Substitutions in a minibinder against a Listeria booriae protein

The target was the DUF5082 domain-containing protein from Listeria booriae, possibly just one domain of it: MDENMLRYANQKRQMESQADFLRGEIQKLQAKVDCLLEQGYTYKKFSMDYEQMIEKSRWKLSQLQSGSSKKIVKSYIDRMDDLYSGNKRRNLFSSINDLLSRVNQEIYRLEILIMEKKQELNTLEISIDNLIFQMRRMEVL

The starting design was a minibinder of 66 residues: SMTPEQARRLARVVFRSTLPGGDDEDEERFVDAFERLASSPPSDRLSPDVVELKAELFAELFAESA

Predicted starting complex, target first:
């Protein structure tokens, strides 16, 4: 076997191994993004569902106005709602919004990293193609 | 990390303290949604910061419900 051809074949094998490693890293990062997207959806869905339950609870409480002074009953219902649940509901929504914000920040960071690694992989693939072309020229000689 | 039983128990406390006048059907829907919120994917798929912030949320809810 030609010593120069053996050297090129070893270099090609090494570059292909590097490309395979990069593809694996990209897949790991993509799986992490997918998981974060699912978490973000779960947090958003919970917020929407909880908001609907709050409105249903307020509607049920407003039905207590039948047969009584609406102003006094409404004032009582509003006061009790503020005392028992208002701060806790606001704190829960604030915490979920903080989670969503942090999840979105991490997704953005990972998508930039994935893009950078895809560019690195493309450069490496071009170098492999150039090496294959050089090896084919040597075979003709 | 929180067991499914612990998450459901906490959810009932949160429901009863924040949704007065809710019925049993609404309570079960909330408990199911809260358990999904509390469930954790494999830790190798989440950033440490997200894991920590989520843990702080549930620790605060648990302390407020005690």
């Amino acid at each position: 076997m030609d010593e120069n051809m053996l050297r090129y074949a070893n270099q090609k094998r090494q570059m292909e191994s590097q490309a395979d490693f990069l593809r694996g890293e990209i897949q790991k990062l993509q799986a992490k993004v997918d998981c974060l997207l699912e978490q973000g959806y779960t947090y958003k869905k919970f917020s929407m569902d909880y908001e609907q339950m709050i409105e249903k609870s307020r509607w049920k409480l407003s039905q207590l106005q039948s047969g009584s002074s609406k102003k006094i009953v409404k004032s009582y219902i509003d006061r009790m709602d503020d005392l028992y649940s208002g701060n806790k509901r606001r704190n829960l929504f604030s915490s979920i919004n903080d989670l969503l914000s942090r999840v979105n920040q991490e997704i953005y960071r990972l998508e930039i990293l994935i893009m950078e690694k895809k560019q690195e992989l493309n450069t490496l693939e071009i170098s492999i193609d150039n090496l294959i072309f050089q090896m084919r020229r040597m075979e003709v000689l | 990390s929180m067991t499914p039983e612990q998450a459901r128990r906490l959810a009932r406390v949160v429901f009863r303290s924040t949704l007065p006048g809710g019925d049993d059907e609404d309570e079960e829907r909330f408990v199911d949604a809260f358990e999904r919120l509390a469930s954790s994917p494999p830790s190798d798929r989440l950033s440490p910061d997200v894991v920590e912030l989520k843990a702080e949320l549930f620790a605060e809810l648990f302390a407020e419900s005690a």

The site lay across the target's helices. It included an aromatic and aliphatic patch formed by Y43, F46, Y50, M53 and I54, and further hydrophobic surface at L36, L92, L99 and V103, with charged residues such as K56, K88, R102 and E106 nearby. The binder met the first patch mainly with L19, in the loop after helix 1, and with helix 2. Helix 3 and the loop before it covered most of the rest.

Everything said here about structure and binding comes from computed predictions, not from measurement. Each design carried one substitution and was compared with its parent, the best design up to that point.

V50I improved predicted binding. In helix 3 of the binder, valine had rested against target L36 and V103. Isoleucine kept V103 and reached R102 and E106 in place of L36. Its extra carbon plausibly filled the space between the helices better, since even charged residues offer nonpolar stems for packing. Elsewhere, binder P20, K54 and L57 picked up target M80, Y43 and I96, respectively, while S17 and T18 lost contacts around target K88 and R89, so the benefit may not have been purely local. This design became the parent.

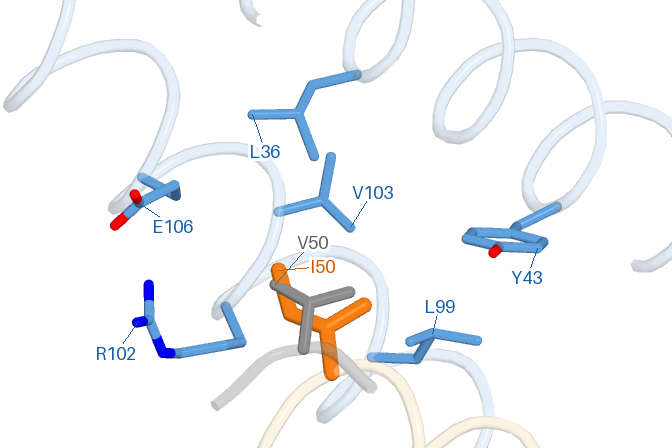
V50I, with the old side chain in gray, the new one in orange, and target residues including L36, R102, V103 and E106 in blue. Here and below, any dashes link polar atoms that lie close in one sampled model; the text counts only contacts that most of the models share.

L46R scored far below the parent and was dropped. The leucine, in the loop leading into helix 3, had lain against target L36, whereas arginine found no lasting partner on the target. The likely cost was the exchange of a hydrophobic contact for a long, charged side chain that prefers water.

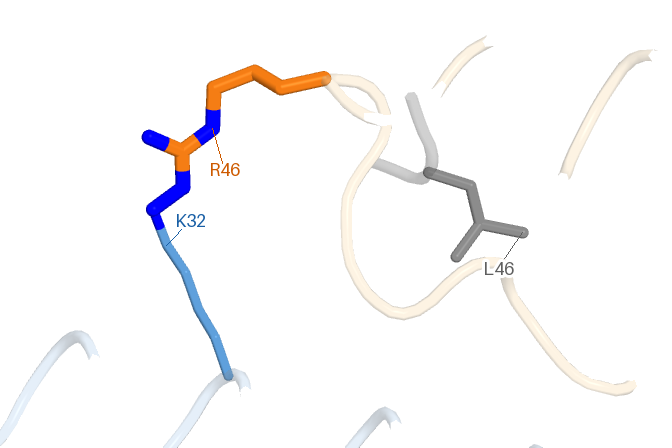
L46R, with the old binder laid onto the new pose and target K32 drawn.

A33F was predicted to diminish binding sharply. Alanine in helix 2 had only grazed target F46, and phenylalanine made contact with both F46 and K45. The added contact does not explain the loss. One possibility is that the ring was too bulky for helix 2 to sit comfortably against the target. The parent kept its alanine.

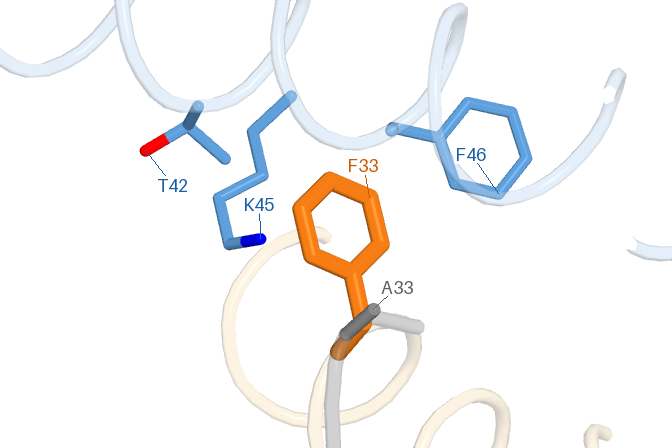
A33F beside target T42, K45 and F46.

L37Y underperformed in silico by a wide margin, and leucine was retained. From helix 2, that leucine had nestled against the aromatic side chains of target Y43 and F46. The tyrosine design could not be placed reliably on the target, so its contacts are unknown. A larger, rigid ring with a polar hydroxyl may have fitted poorly where leucine had been, but that remains a guess.

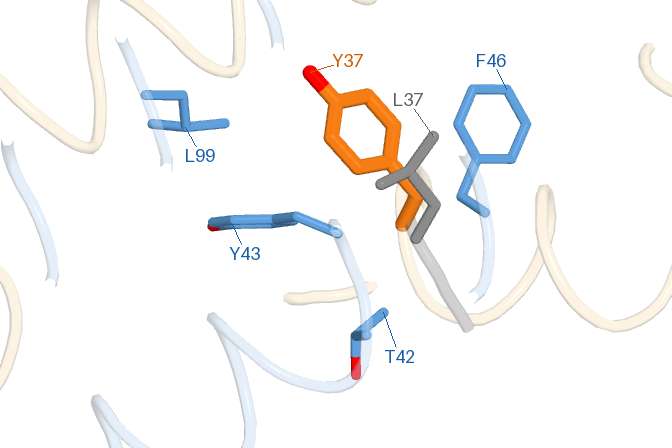
L37Y with target T42, Y43, F46 and L99.

T18Q left predicted binding essentially unchanged. Threonine in helix 1 had made a hydrogen bond to target Y50, and the longer glutamine did the same, which suggests that either polar side chain could serve. Binder E60 and A63 gained backbone hydrogen bonds with target K88, while binder E64 lost touch with it. The substitution was not carried forward.

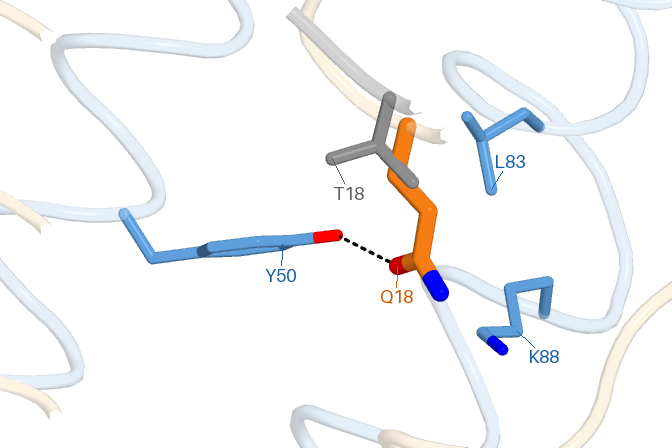
T18Q near target Y50, L83 and K88.

L19F outperformed the parent in silico and took its place. Leucine in the binder's first loop had already touched target Y50, M53 and I54. Phenylalanine preserved these contacts and extended to Y84. A broad ring probably suited this patch of tyrosines and nonpolar side chains because it covered more of it. The gain came even though binder T18 lost its hydrogen bond to target Y50, and binder E64 its contact with target K88.

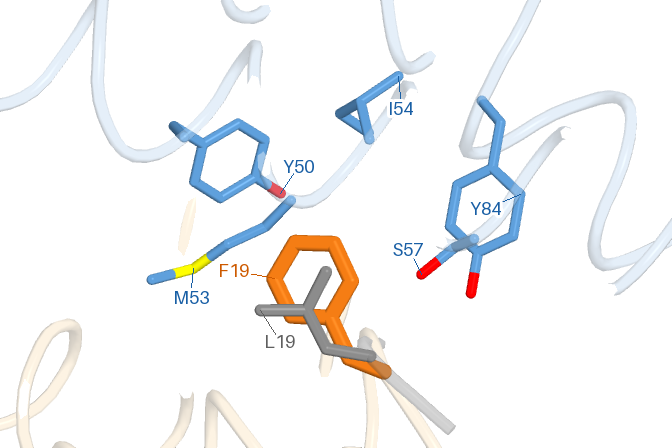
L19F among target Y50, M53, I54, S57 and Y84.

E64L was predicted to boost binding. Near the end of helix 3, glutamate had made only glancing contact with target K88. Leucine settled against Y50, L83 and K88, and binder F19 additionally reached target S57. A glutamate near a lysine might look ideal, but these had not formed a salt bridge. The surface seems instead to have favored a nonpolar group that could lie against a ring, a leucine and the lysine's hydrocarbon stem. The parent now carried V50I+L19F+E64L.

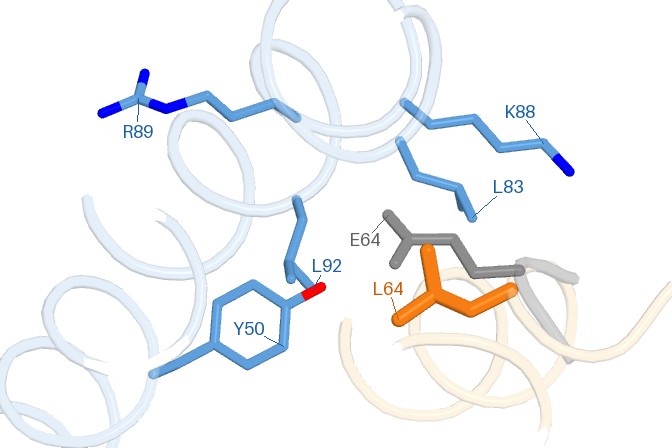
E64L with target Y50, L83, K88, R89 and L92.

With I50A, predicted binding was greatly reduced. Isoleucine had engaged target R102, V103 and E106, but alanine merely brushed L99 and R102. Binder R45, D49 and K54 also lost their packing against target K32, R102 and Y43, respectively. This suggests that the bulk at position 50 helped to seat the start of helix 3 and the adjoining loop. The parent stood.

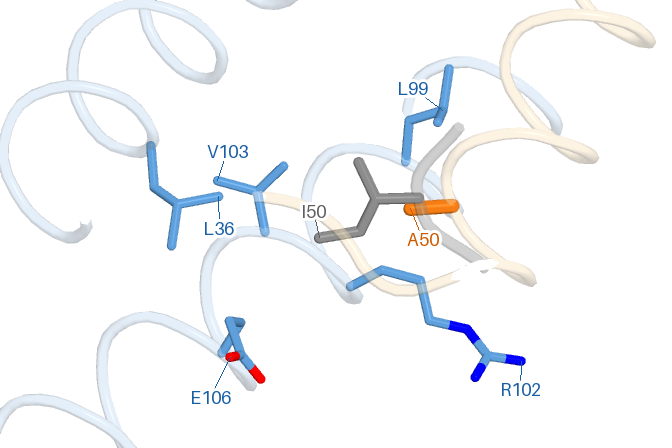
I50A facing target L36, L99, R102, V103 and E106.

I50G also scored far below the parent and was discarded. Glycine gave up the isoleucine's contacts and only skimmed target L99. Binder L46 gained contact with target V103, but binder K54 and L64 parted from target Y43 and L83. Glycine tends to destabilize helices, yet alanine, which favors them, had fared badly too. Missing nonpolar volume is the simpler inference, and it also fits the advantage of isoleucine over valine.

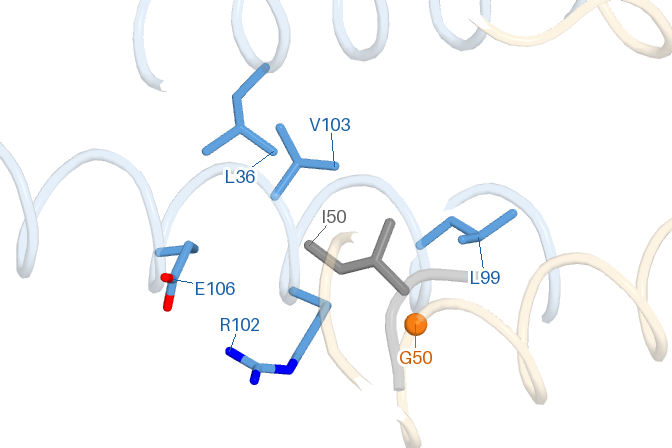
I50G facing target L36, L99, R102, V103 and E106.

E60K scored about level with the parent, despite reversing a charge. Glutamate in helix 3 had rested against target N91 and L92. Lysine instead formed a hydrogen bond to the backbone of N91 and touched S95. Elsewhere, binder L37 gained target T42, binder A33 lost target F46, and backbone hydrogen bonds with target S95 and K88 disappeared. Neither residue at position 60 made a salt bridge to the target, which may be why the sign of the charge mattered little. Glutamate stayed.

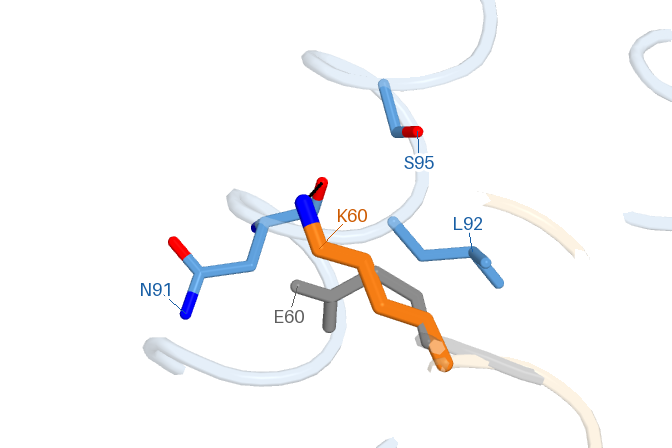
E60K alongside target N91, L92 and S95.

L64P was expected to hurt binding and was not adopted. The binder's leucine had contacted target Y50, L83 and K88, whereas proline held no consistent contact. Among other shifts, binder F19 lost target S57 and binder P41 lost target Q39. Proline lacks the backbone NH needed for helical hydrogen bonding, so it may have frayed the end of helix 3 as well as removing the leucine's packing.

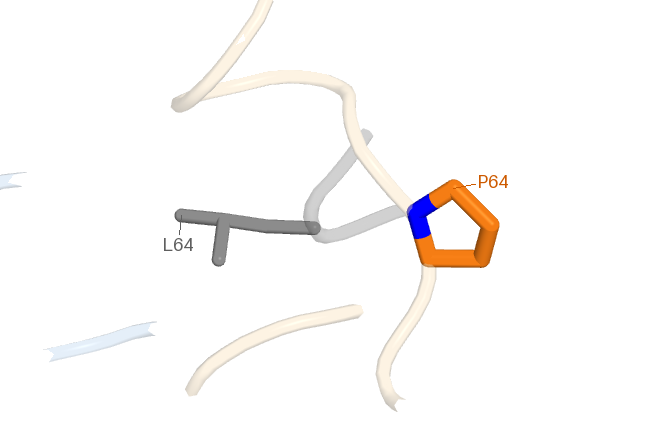
L64P, with the old binder laid onto the new pose and no target residue close enough to be drawn.

L53A made little difference to predicted binding. Leucine in helix 3 had spanned target D98, L99 and R102, and alanine retained only L99. Binder K54 also came into contact with L99, perhaps compensating, and binder L57 traded a backbone hydrogen bond with target S95 for packing against it. The parent was unchanged. The contrast with position 50, a helical turn away, is instructive: two residues can look similarly engaged and still respond very differently to being shortened.

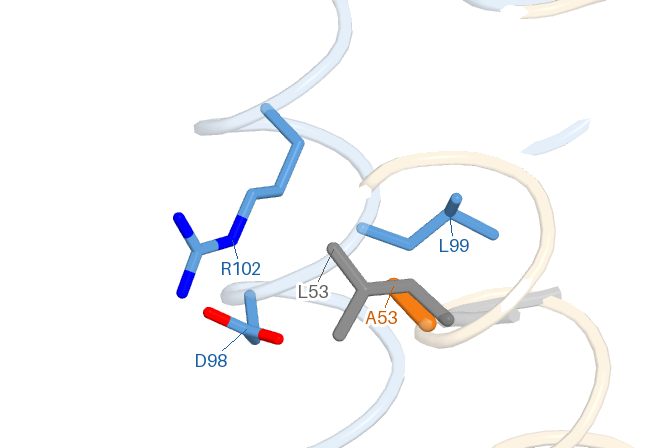
L53A opposite target D98, L99 and R102.

R29N was roughly neutral in silico. Arginine in helix 2 had formed a salt bridge with target D49, a hydrogen bond with Q52 and a contact with M53, while asparagine maintained none of them. Target M53 also lost binder F30 but gained binder F15 and D26. Polar interactions at a protein surface compete with water, which may explain why such a well-connected arginine was dispensable. With nothing gained, it remained in the parent.

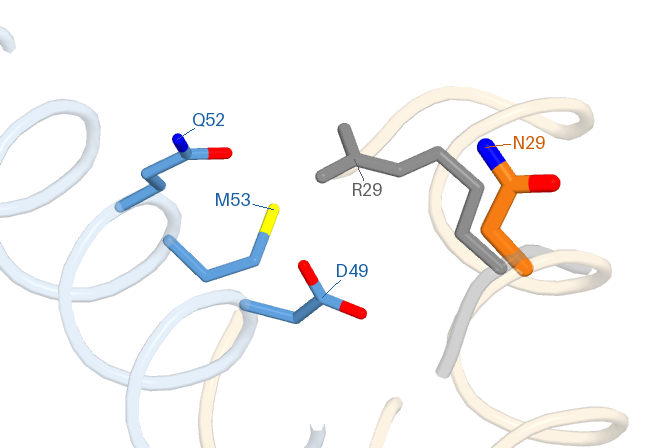
R29N with target D49, Q52 and M53.

After G21Q, predicted binding was much the same. Glycine in the first loop had made slight contact with target K60, and glutamine formed a backbone hydrogen bond with that residue. The loop apparently had room for a side chain here but drew no clear benefit from the new bond, and glycine was kept.

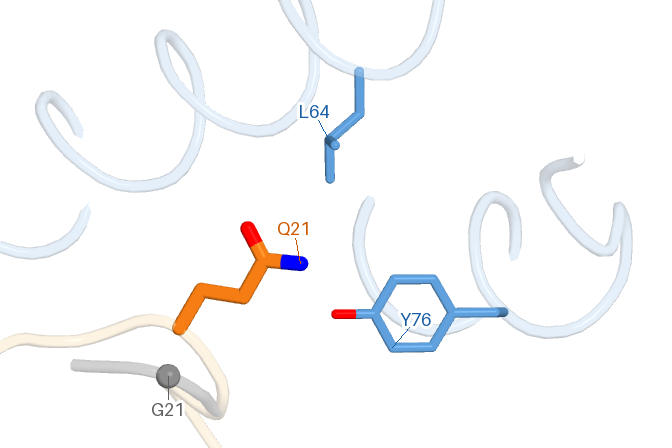
G21Q with the target's L64 and Y76.

D23Q was expected neither to help nor to hurt appreciably. Aspartate in the same loop had made a salt bridge with target K56, which dwindled to a faint contact with the neutral glutamine. In the parent, binder D26 also paired with K56, so the charge at position 23 may have been redundant. The substitution was set aside.

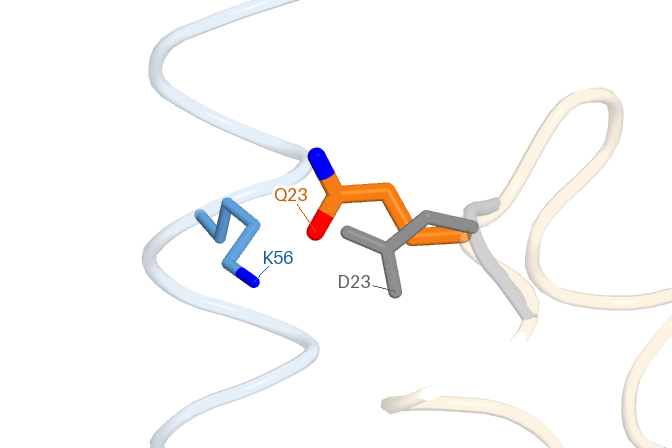
D23Q next to target K56.

D44G performed on a par with the parent in silico and did not replace it. In the loop before helix 3, aspartate and glycine alike scarcely reached target K32, so there was probably little to lose. The salt bridge between binder R29 and target D49 disappeared without evident cost, in agreement with R29N.

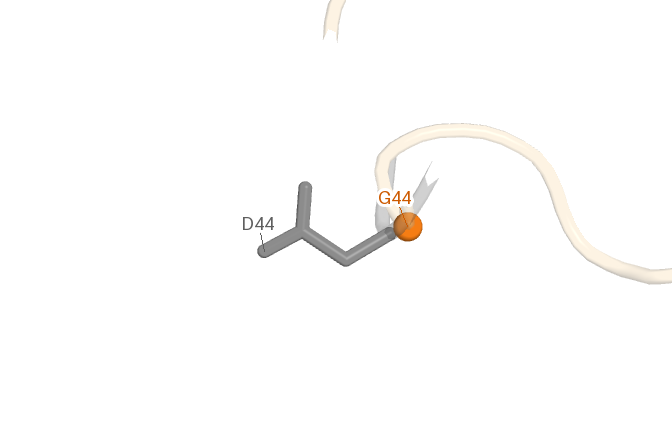
D44G, with no target residue near enough to be drawn.

The best design overall was V50I+L19F+E64L. It scored far above the starting design, and its interface was predicted with confidence. Its sequence was: SMTPEQARRLARVVFRSTFPGGDDEDEERFVDAFERLASSPPSDRLSPDIVELKAELFAELFALSA

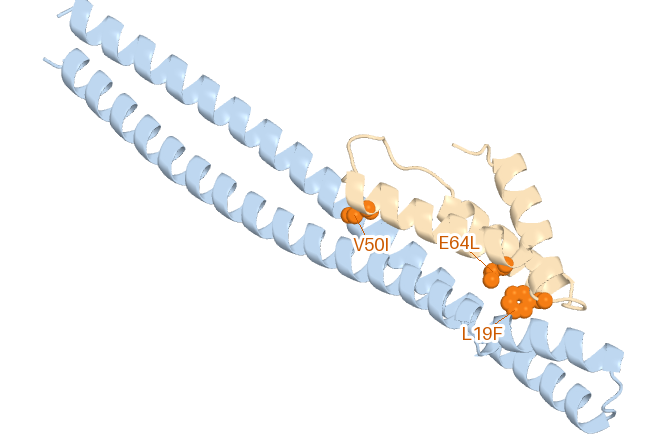
The whole final complex, with the target in pale blue, the binder in pale orange, and the side chains that differ from the start as orange spheres.

For this target, the predictions favored well-fitted hydrophobic side chains at a few binder positions. Position 19 did better with an aromatic ring against target Y50, M53, I54 and Y84. Position 50 called for a bulky, branched aliphatic residue near target V103, with isoleucine the best of those tried. Position 64 preferred leucine against target Y50, L83 and K88. The predictions also favored keeping binder L37 against target Y43 and F46, binder L46 against target L36, and a small residue at position 33, although each of these rested on a single alternative. Binder F30, L57 and L61 made further nonpolar contacts but were never varied.

The changes to avoid, by the same predictions, were shrinking binder position 50, introducing an aromatic ring at 33 or 37, placing arginine at 46, and putting proline at 64. Positions 18, 21, 23, 29, 44, 53 and 60 each tolerated the substitution tried, even where a salt bridge was lost. Predicted binding depended more on the size and shape of the key nonpolar side chains than on any individual polar interaction tested.